# A nanobody against a Phaeomonas parva glutaredoxin domain

The surface this nanobody covers spans helix, strand and loop on a glutaredoxin domain-containing protein from Phaeomonas parva, mixing small hydrophobic side chains with polar and acidic ones. All structures and outcomes here come from computation, so they are plausible but untested predictions.

Target: MNSSSRTSSGTGRSHSDSATVSDAAAVIADTPVVVFSKSYCPYCRQAKATLESLGVHYAVVELDQVEGGRQMQREVAGIVGRSSVPAVFVGGNYVGGANDGGLGGVVPLARAGKLQGMLREAGAL

Starting binder: QVQLVESGGGLVQAGGSLRLSCAASGYTSSIAWMGWFRQAPGKEREGVAAMHVGVGLALYADSVKGRFTISRDKGKNTVYLQMDSLKPEDTATYYCAAISPRRLLFSPDHWGQGTQVTVSS

Computed backbone of the complex, before any changes:
Amino acid sequence: MNSSSRTSSGTGRSHSDSATVSDAAAVIADTPVVVFSKSYCPYCRQAKATLESLGVHYAVVELDQVEGGRQMQREVAGIVGRSSVPAVFVGGNYVGGANDGGLGGVVPLARAGKLQGMLREAGAL
Amino acid sequence: QVQLVESGGGLVQAGGSLRLSCAASGYTSSIAWMGWFRQAPGKEREGVAAMHVGVGLALYADSVKGRFTISRDKGKNTVYLQMDSLKPEDTATYYCAAISPRRLLFSPDHWGQGTQVTVSS
């Protein structure tokens, strides 16, 4: 089902819309398909393999390698409510990780034919 | 309309360094990513490095990680590619590219004319 959450909640967030758009949000908005990944993660490899099997060209942000990757992972967690990788976005929408027990992820969405439609709307197919 | 002008190519010995520049002009407000691609004779053009213009996030092809660095002038539409520890297999024409938000990183909207990099052994 769900991947386990590793984040600890420590602070409330402001509900105000006056805050600037985070760096992760800007990248997500500007990139038709992006995978937030860690280079050593088997589930990240699975998500990538699924996208590649569909002929999709996607951007990969290796959070363990990029400058500011820890902060970016925290920002992604703030958007989707969990810090696990992979975190896959298509057309700006979170589609999950690789396979989260059928409730999300690129594997079950591809198997159901739903991912292909989302990819087409984003211009990735 | 966006125009991209590369400079800084040349001939260098293996182990040496070069710095490429790309200046963007025209309607640059729609550019989301700027990047560098390269093409050796008889090979397909391949992505080398890309930078998200607004955030400054840099992404690299595996073959150049640790040797090449993409950077920018803050407040200007200029990106650079610092190429260190050059190898003969880095020999190629290097192209600057600009990518709008609707485009995949491997399908840029705009290309420069290219600058030759030749690495001799």

Numbering is sequential along each chain, not by an antibody scheme. Each design edits the parent, the best binder so far.

## L105T and F106W

Problem: In CDR3, Leu105 rests on target Ala59 and Phe106 on target His57. Is this variant predicted to outperform the parent?

Solution: No, they perform alike, and the parent stays. The pose shifts: Trp106 reaches target Thr31, Pro32 and His57, but Thr105 makes only glancing contact and binder Leu104 loses its packing. Gains and losses may cancel.

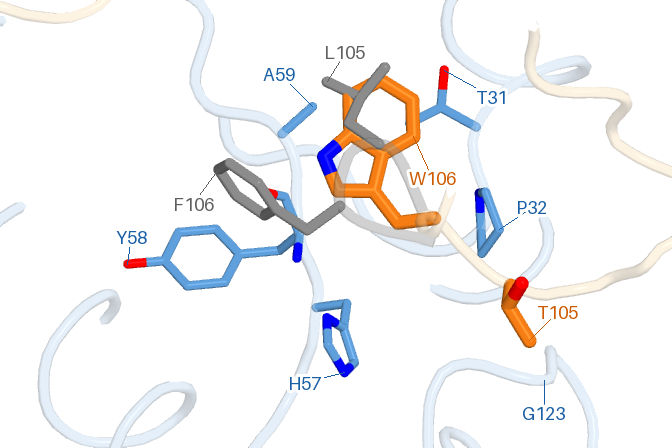
L105T and F106W near target Thr31, Pro32, His57 and Ala59, overlaid with old side chains gray, new ones orange and target residues blue. Only one of the repeated predictions is pictured each time, with dashes for its possible hydrogen bonds; the text goes by what most predictions agree on, which may be fewer bonds.

## L57V and L59I

Problem: In CDR2, Leu57 contacts target Val27, Val61 and Val66, and Leu59 contacts target Val61. What happens to predicted affinity with both edits?

Solution: It falls. The binder shifts, leaving Val57 on target Val61 and Met72, and Ile59 on target Ala59. Side chains branching near the backbone may fit poorly, though neither edit is isolated.

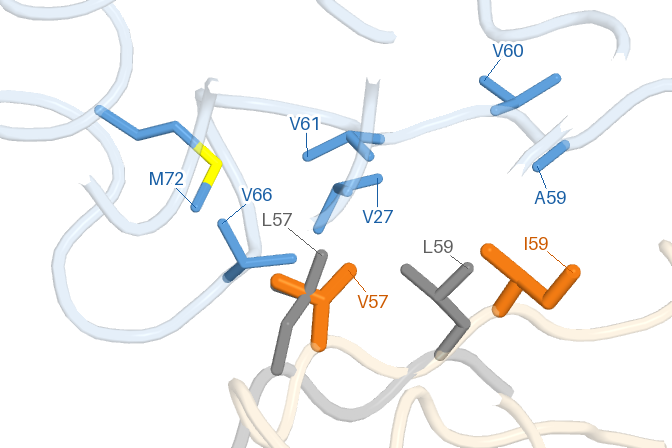
L57V and L59I near target Val27, Ala59, Val61 and Met72.

## H52K

Problem: Binder His52 lies against target Ala26, Val27 and Asp30, hydrogen-bonding to the aspartate. Lysine here: good idea or bad for predicted binding?

Solution: Bad; it drops sharply, with no reliable pose. Lysine's charge complements aspartate, but its flexible chain probably cannot replace a ring that both packs and bonds.

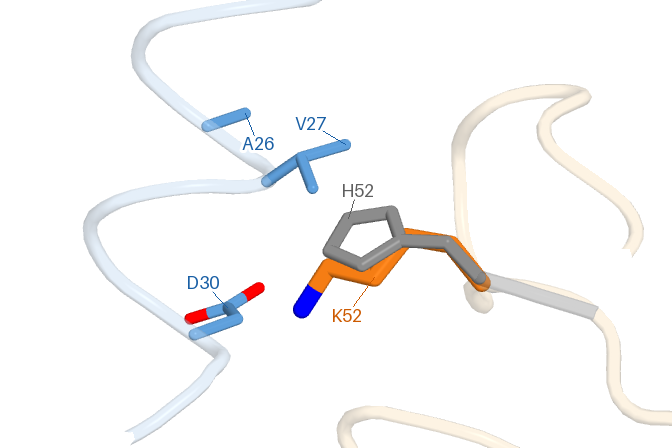
H52K overlaid on the parent's pose, by target Ala26, Val27 and Asp30.

## A32K and L59D

Problem: Binder Ala32 touches target Asp30, and binder Leu59 target Val61. Can this variant out-bind the parent in the model?

Solution: No, it falls short. Lys32 still meets target Asp30, while Asp59 turns to target Arg6. The pose moves and binder Lys65 loses its hydrogen bond to target Gln65. Either edit could be responsible.

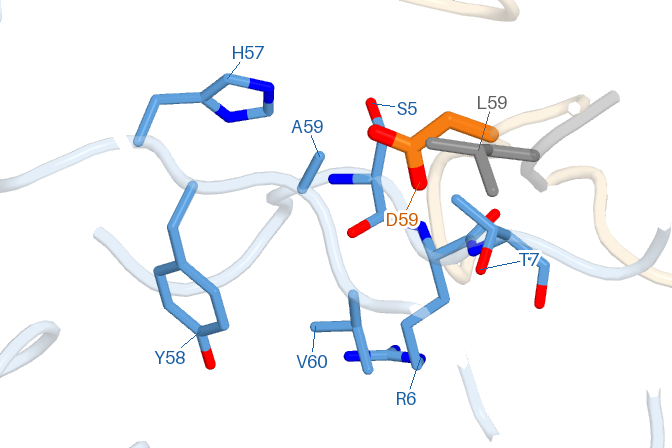
L59D near target Arg6, Ala59 and Val60.

## L57I

Problem: Binder Leu57 bridges target Val27, Val61 and Val66. Is isoleucine's predicted effect enhancing, neutral or detrimental?

Solution: Detrimental. In a shifted pose, Ile57 touches target Val61, Val66 and Met72 but, like valine earlier, loses Val27. These side chains are isomers, so shape probably matters beyond greasiness.

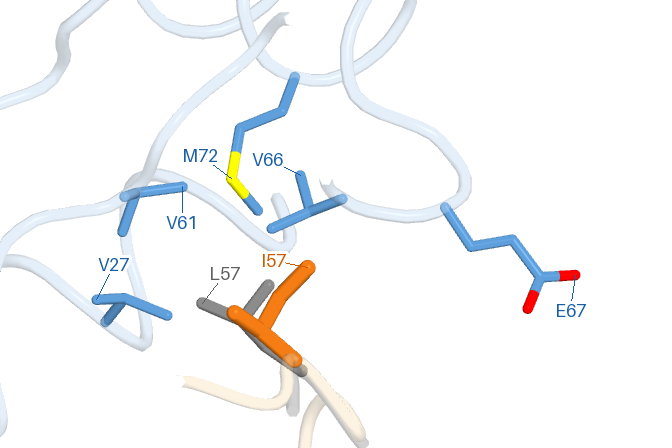
L57I among target Val27, Val61, Val66 and Met72.

## L59Q

Problem: Binder Leu59 leans on target Val61. Is the glutamine variant expected to outperform the parent?

Solution: Yes, and it becomes the parent. Gln59 contacts target Ala59 and hydrogen-bonds to the backbone of target Val60, plausibly satisfying an exposed strand edge. Binder Trp33 gains packing and binder Arg102 a backbone bond to target Asp30, though other contacts lapse.

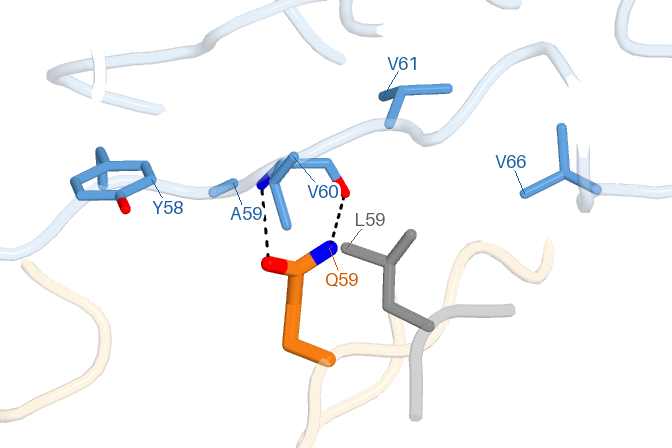
L59Q beside target Ala59, Val60 and Val61.

## Q59Y

Problem: Binder Gln59 holds target Ala59 and the Val60 backbone. What does tyrosine do to predicted affinity?

Solution: It falls steeply, and no dependable pose emerges. The rigid ring may be too bulky to lie where glutamine or leucine can.

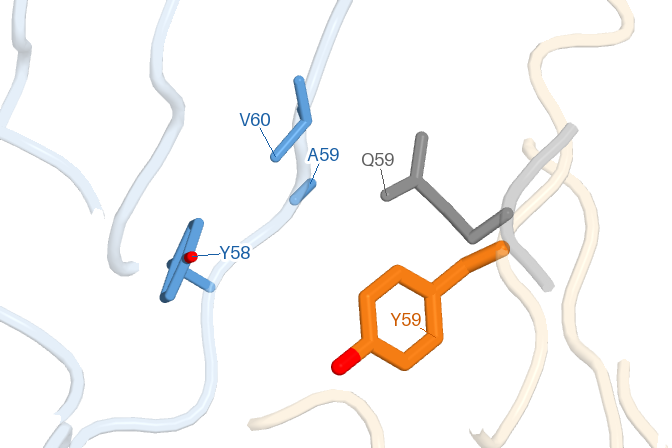
Q59Y near target Tyr58, Ala59 and Val60.

## W33S and F106Y

Problem: Binder Trp33 hydrogen-bonds to target Thr31 and packs against it and Ala59; binder Phe106 touches target His57. Is this pair a good idea for modelled binding?

Solution: No, binding drops heavily and the pose becomes uncertain. Losing tryptophan's broad ring is the likelier cause, but the edits are not separated.

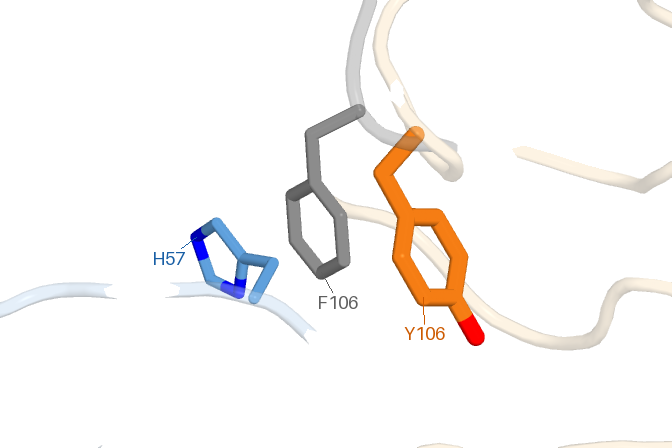
F106Y overlaid on the parent's pose, beside target His57.

## Q59L and P101K

Problem: Binder Gln59 engages target Ala59 and Val60, while binder Pro101 sits on target Asp30. Can this variant beat the parent's predicted binding?

Solution: Yes, it can, and both edits carry forward. The pose shifts, Leu59 returns to target Val61, binder Leu57 adds target Val66 and Met72, and the Lys65 bond to target Gln65 returns. Lys101 contacts target Asp30. Only P101K distinguishes this design from the lower-ranked start, so lysine likely helps, perhaps through charge attraction.

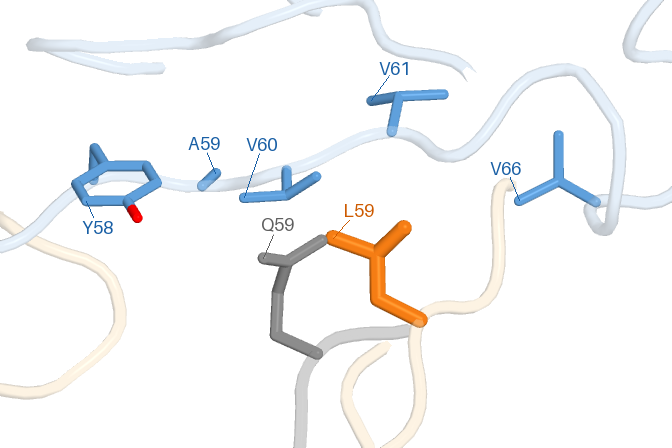
Q59L beside target Ala59, Val60 and Val61.

## F106T

Problem: Binder Phe106 lies on target His57. How would you classify threonine's predicted effect?

Solution: Enhancing, so this is the new parent. Thr106 keeps the same partner, and the contacts do not explain the gain. A small polar group may simply suit this spot.

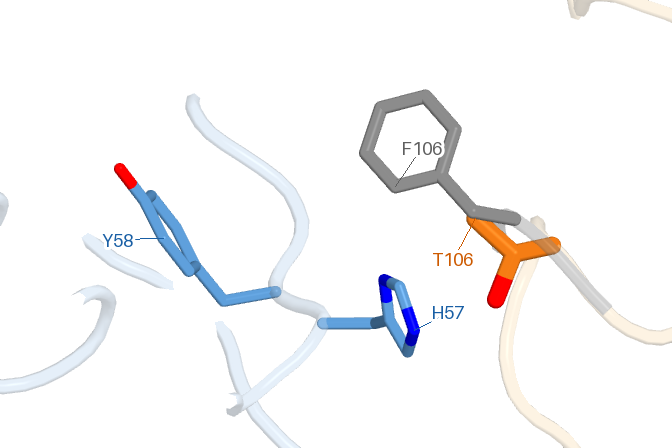
F106T beside target His57 and Tyr58.

## V55M

Problem: Binder Val55 nestles against target Asp23 and Val27. Does methionine outperform it in the prediction?

Solution: No, it badly underperforms. Met55 keeps both partners and adds target Met72, but binder Trp33 loses contact with target Val27. The longer chain may crowd its neighbors.

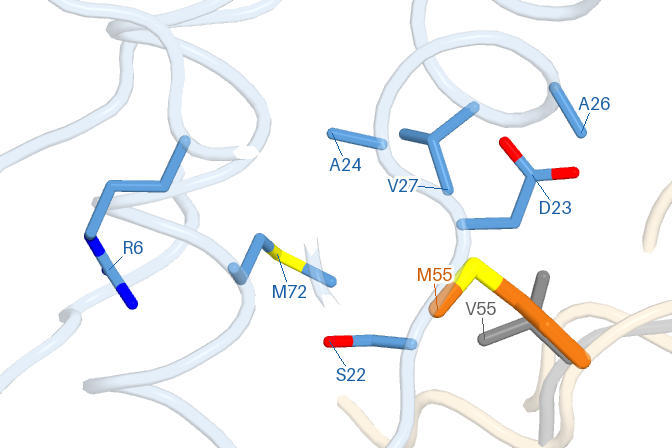
V55M near target Asp23, Val27 and Met72.

## R102K and R103N

Problem: Binder Arg102 bonds backbone to backbone with target Asp30; binder Arg103 grazes target Asp30 and Pro32. What happens to computed affinity?

Solution: It plunges. Lys102 has no stable contact, and Asn103 only brushes target Pro32. As the pose shifts, binder Trp33, Lys101 and Leu104 each lose packing, suggesting that one or both arginines help position CDR3.

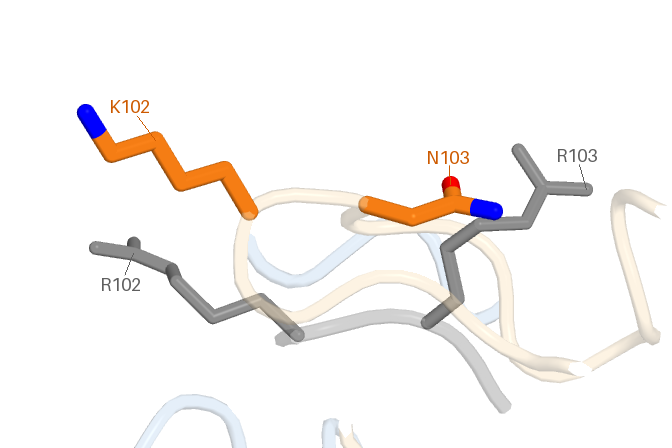
R102K and R103N overlaid, with no target residue close enough to draw.

## G54Q

Problem: Binder Gly54 has no consistent target contact. Glutamine: good idea or bad for predicted binding?

Solution: Neither; binding holds steady and the parent stays. The pose moves, but Gln54 merely skims target Ala26, probably too lightly to matter.

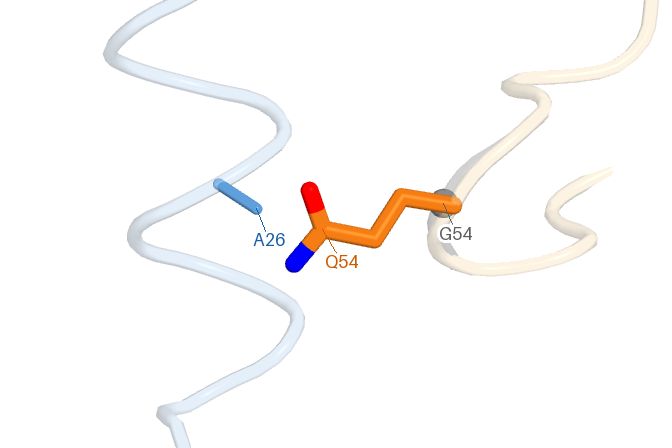
G54Q overlaid near target Ala26.

## R102A

Problem: Binder Arg102 holds target Asp30 through its backbone. Can alanine there deliver tighter predicted binding?

Solution: No, it falls far short. The backbone bond survives in a shifted pose, so contacts leave the loss unexplained. Arginine may support the loop's shape or supply useful charge.

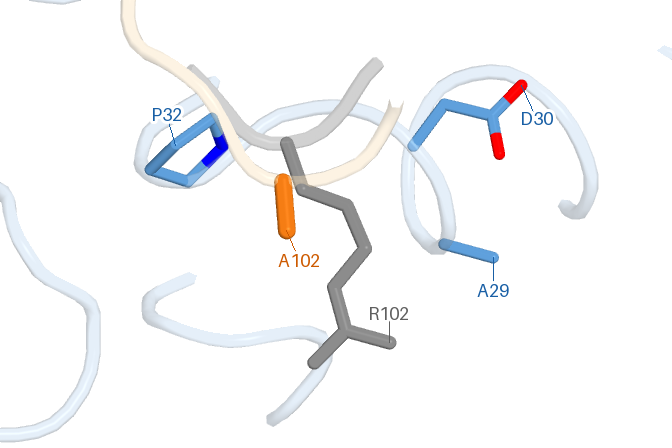
R102A near target Ala29, Asp30 and Pro32.

## L104G

Problem: Binder Leu104 fits against target Pro32, His57 and Ala124. Is glycine expected to be enhancing, neutral or detrimental?

Solution: Detrimental. Gly104 scarcely reaches target Pro32, so the loss likely reflects missing hydrophobic packing and perhaps a floppier loop.

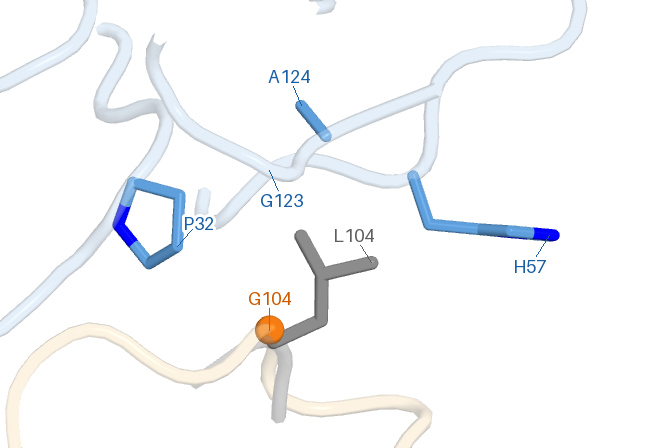
L104G near target Pro32, His57 and Ala124.

## V55Q

Problem: Binder Val55 covers target Asp23 and Val27. Is the glutamine variant predicted to outperform the parent?

Solution: No, it underperforms by a wide margin. Gln55 retains only target Asp23. A long polar chain seems a poor cover for target Val27.

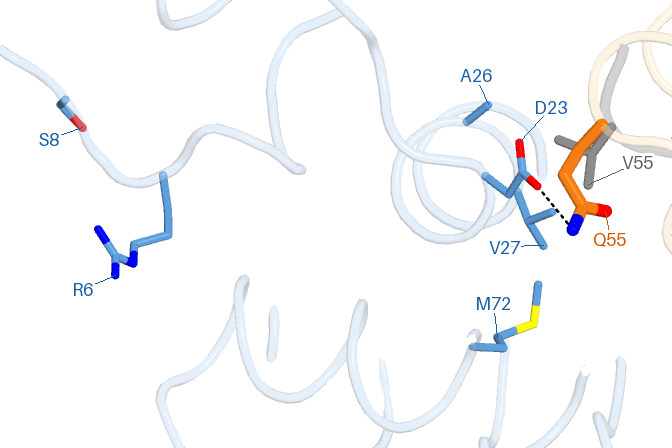
V55Q near target Asp23 and Val27.

## V55I and K101G

Problem: Binder Val55 contacts target Asp23 and Val27, and binder Lys101 target Asp30. What happens to predicted affinity?

Solution: It falls sharply. Ile55 keeps both partners, Gly101 hardly touches target Asp30, and binder Trp33 and Leu57 slip off target Val27 as the pose shifts. Extra bulk, lost charge or both could explain it.

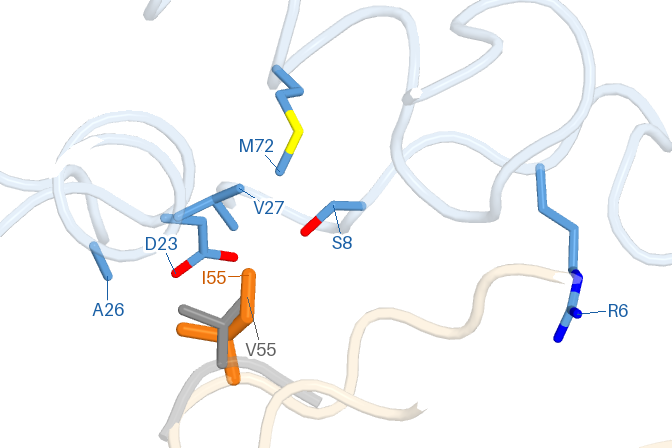
V55I near target Asp23, Ala26 and Val27.

## What this target wants

The best design carries P101K and F106T. It is predicted to bind far better than the start, with a confidently modelled interface.

Final binder: QVQLVESGGGLVQAGGSLRLSCAASGYTSSIAWMGWFRQAPGKEREGVAAMHVGVGLALYADSVKGRFTISRDKGKNTVYLQMDSLKPEDTATYYCAAISKRRLLTSPDHWGQGTQVTVSS

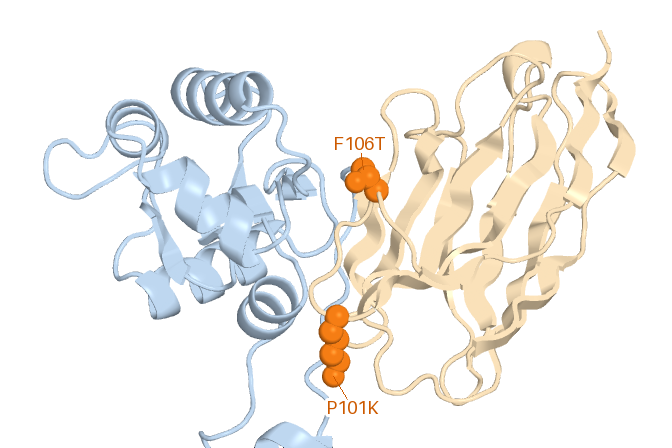
The final complex, target pale blue and binder pale orange, with side chains changed from the start as orange spheres.

The predictions favor a binder centered on target Val27 and Asp30. Val27 takes close hydrophobic packing from binder Trp33, Val55 and Leu57, with the tryptophan also bonding to target Thr31 and the leucine reaching target Val61, Val66 and Met72. Asp30 suits a hydrogen-bonding His52, a positive Lys101 and the backbone of Arg102, whose side chain also appears important.

Further out, they favor hydrophobic Leu104 against target Pro32, His57 and Ala124, and small, polar Thr106 beside target His57. Binder position 59 accepts leucine or glutamine, and position 54 tolerates glutamine. They argue against longer side chains at binder position 55, branching near the backbone at 57, lysine at 52, tyrosine at 59, and trimming Arg102 or Leu104.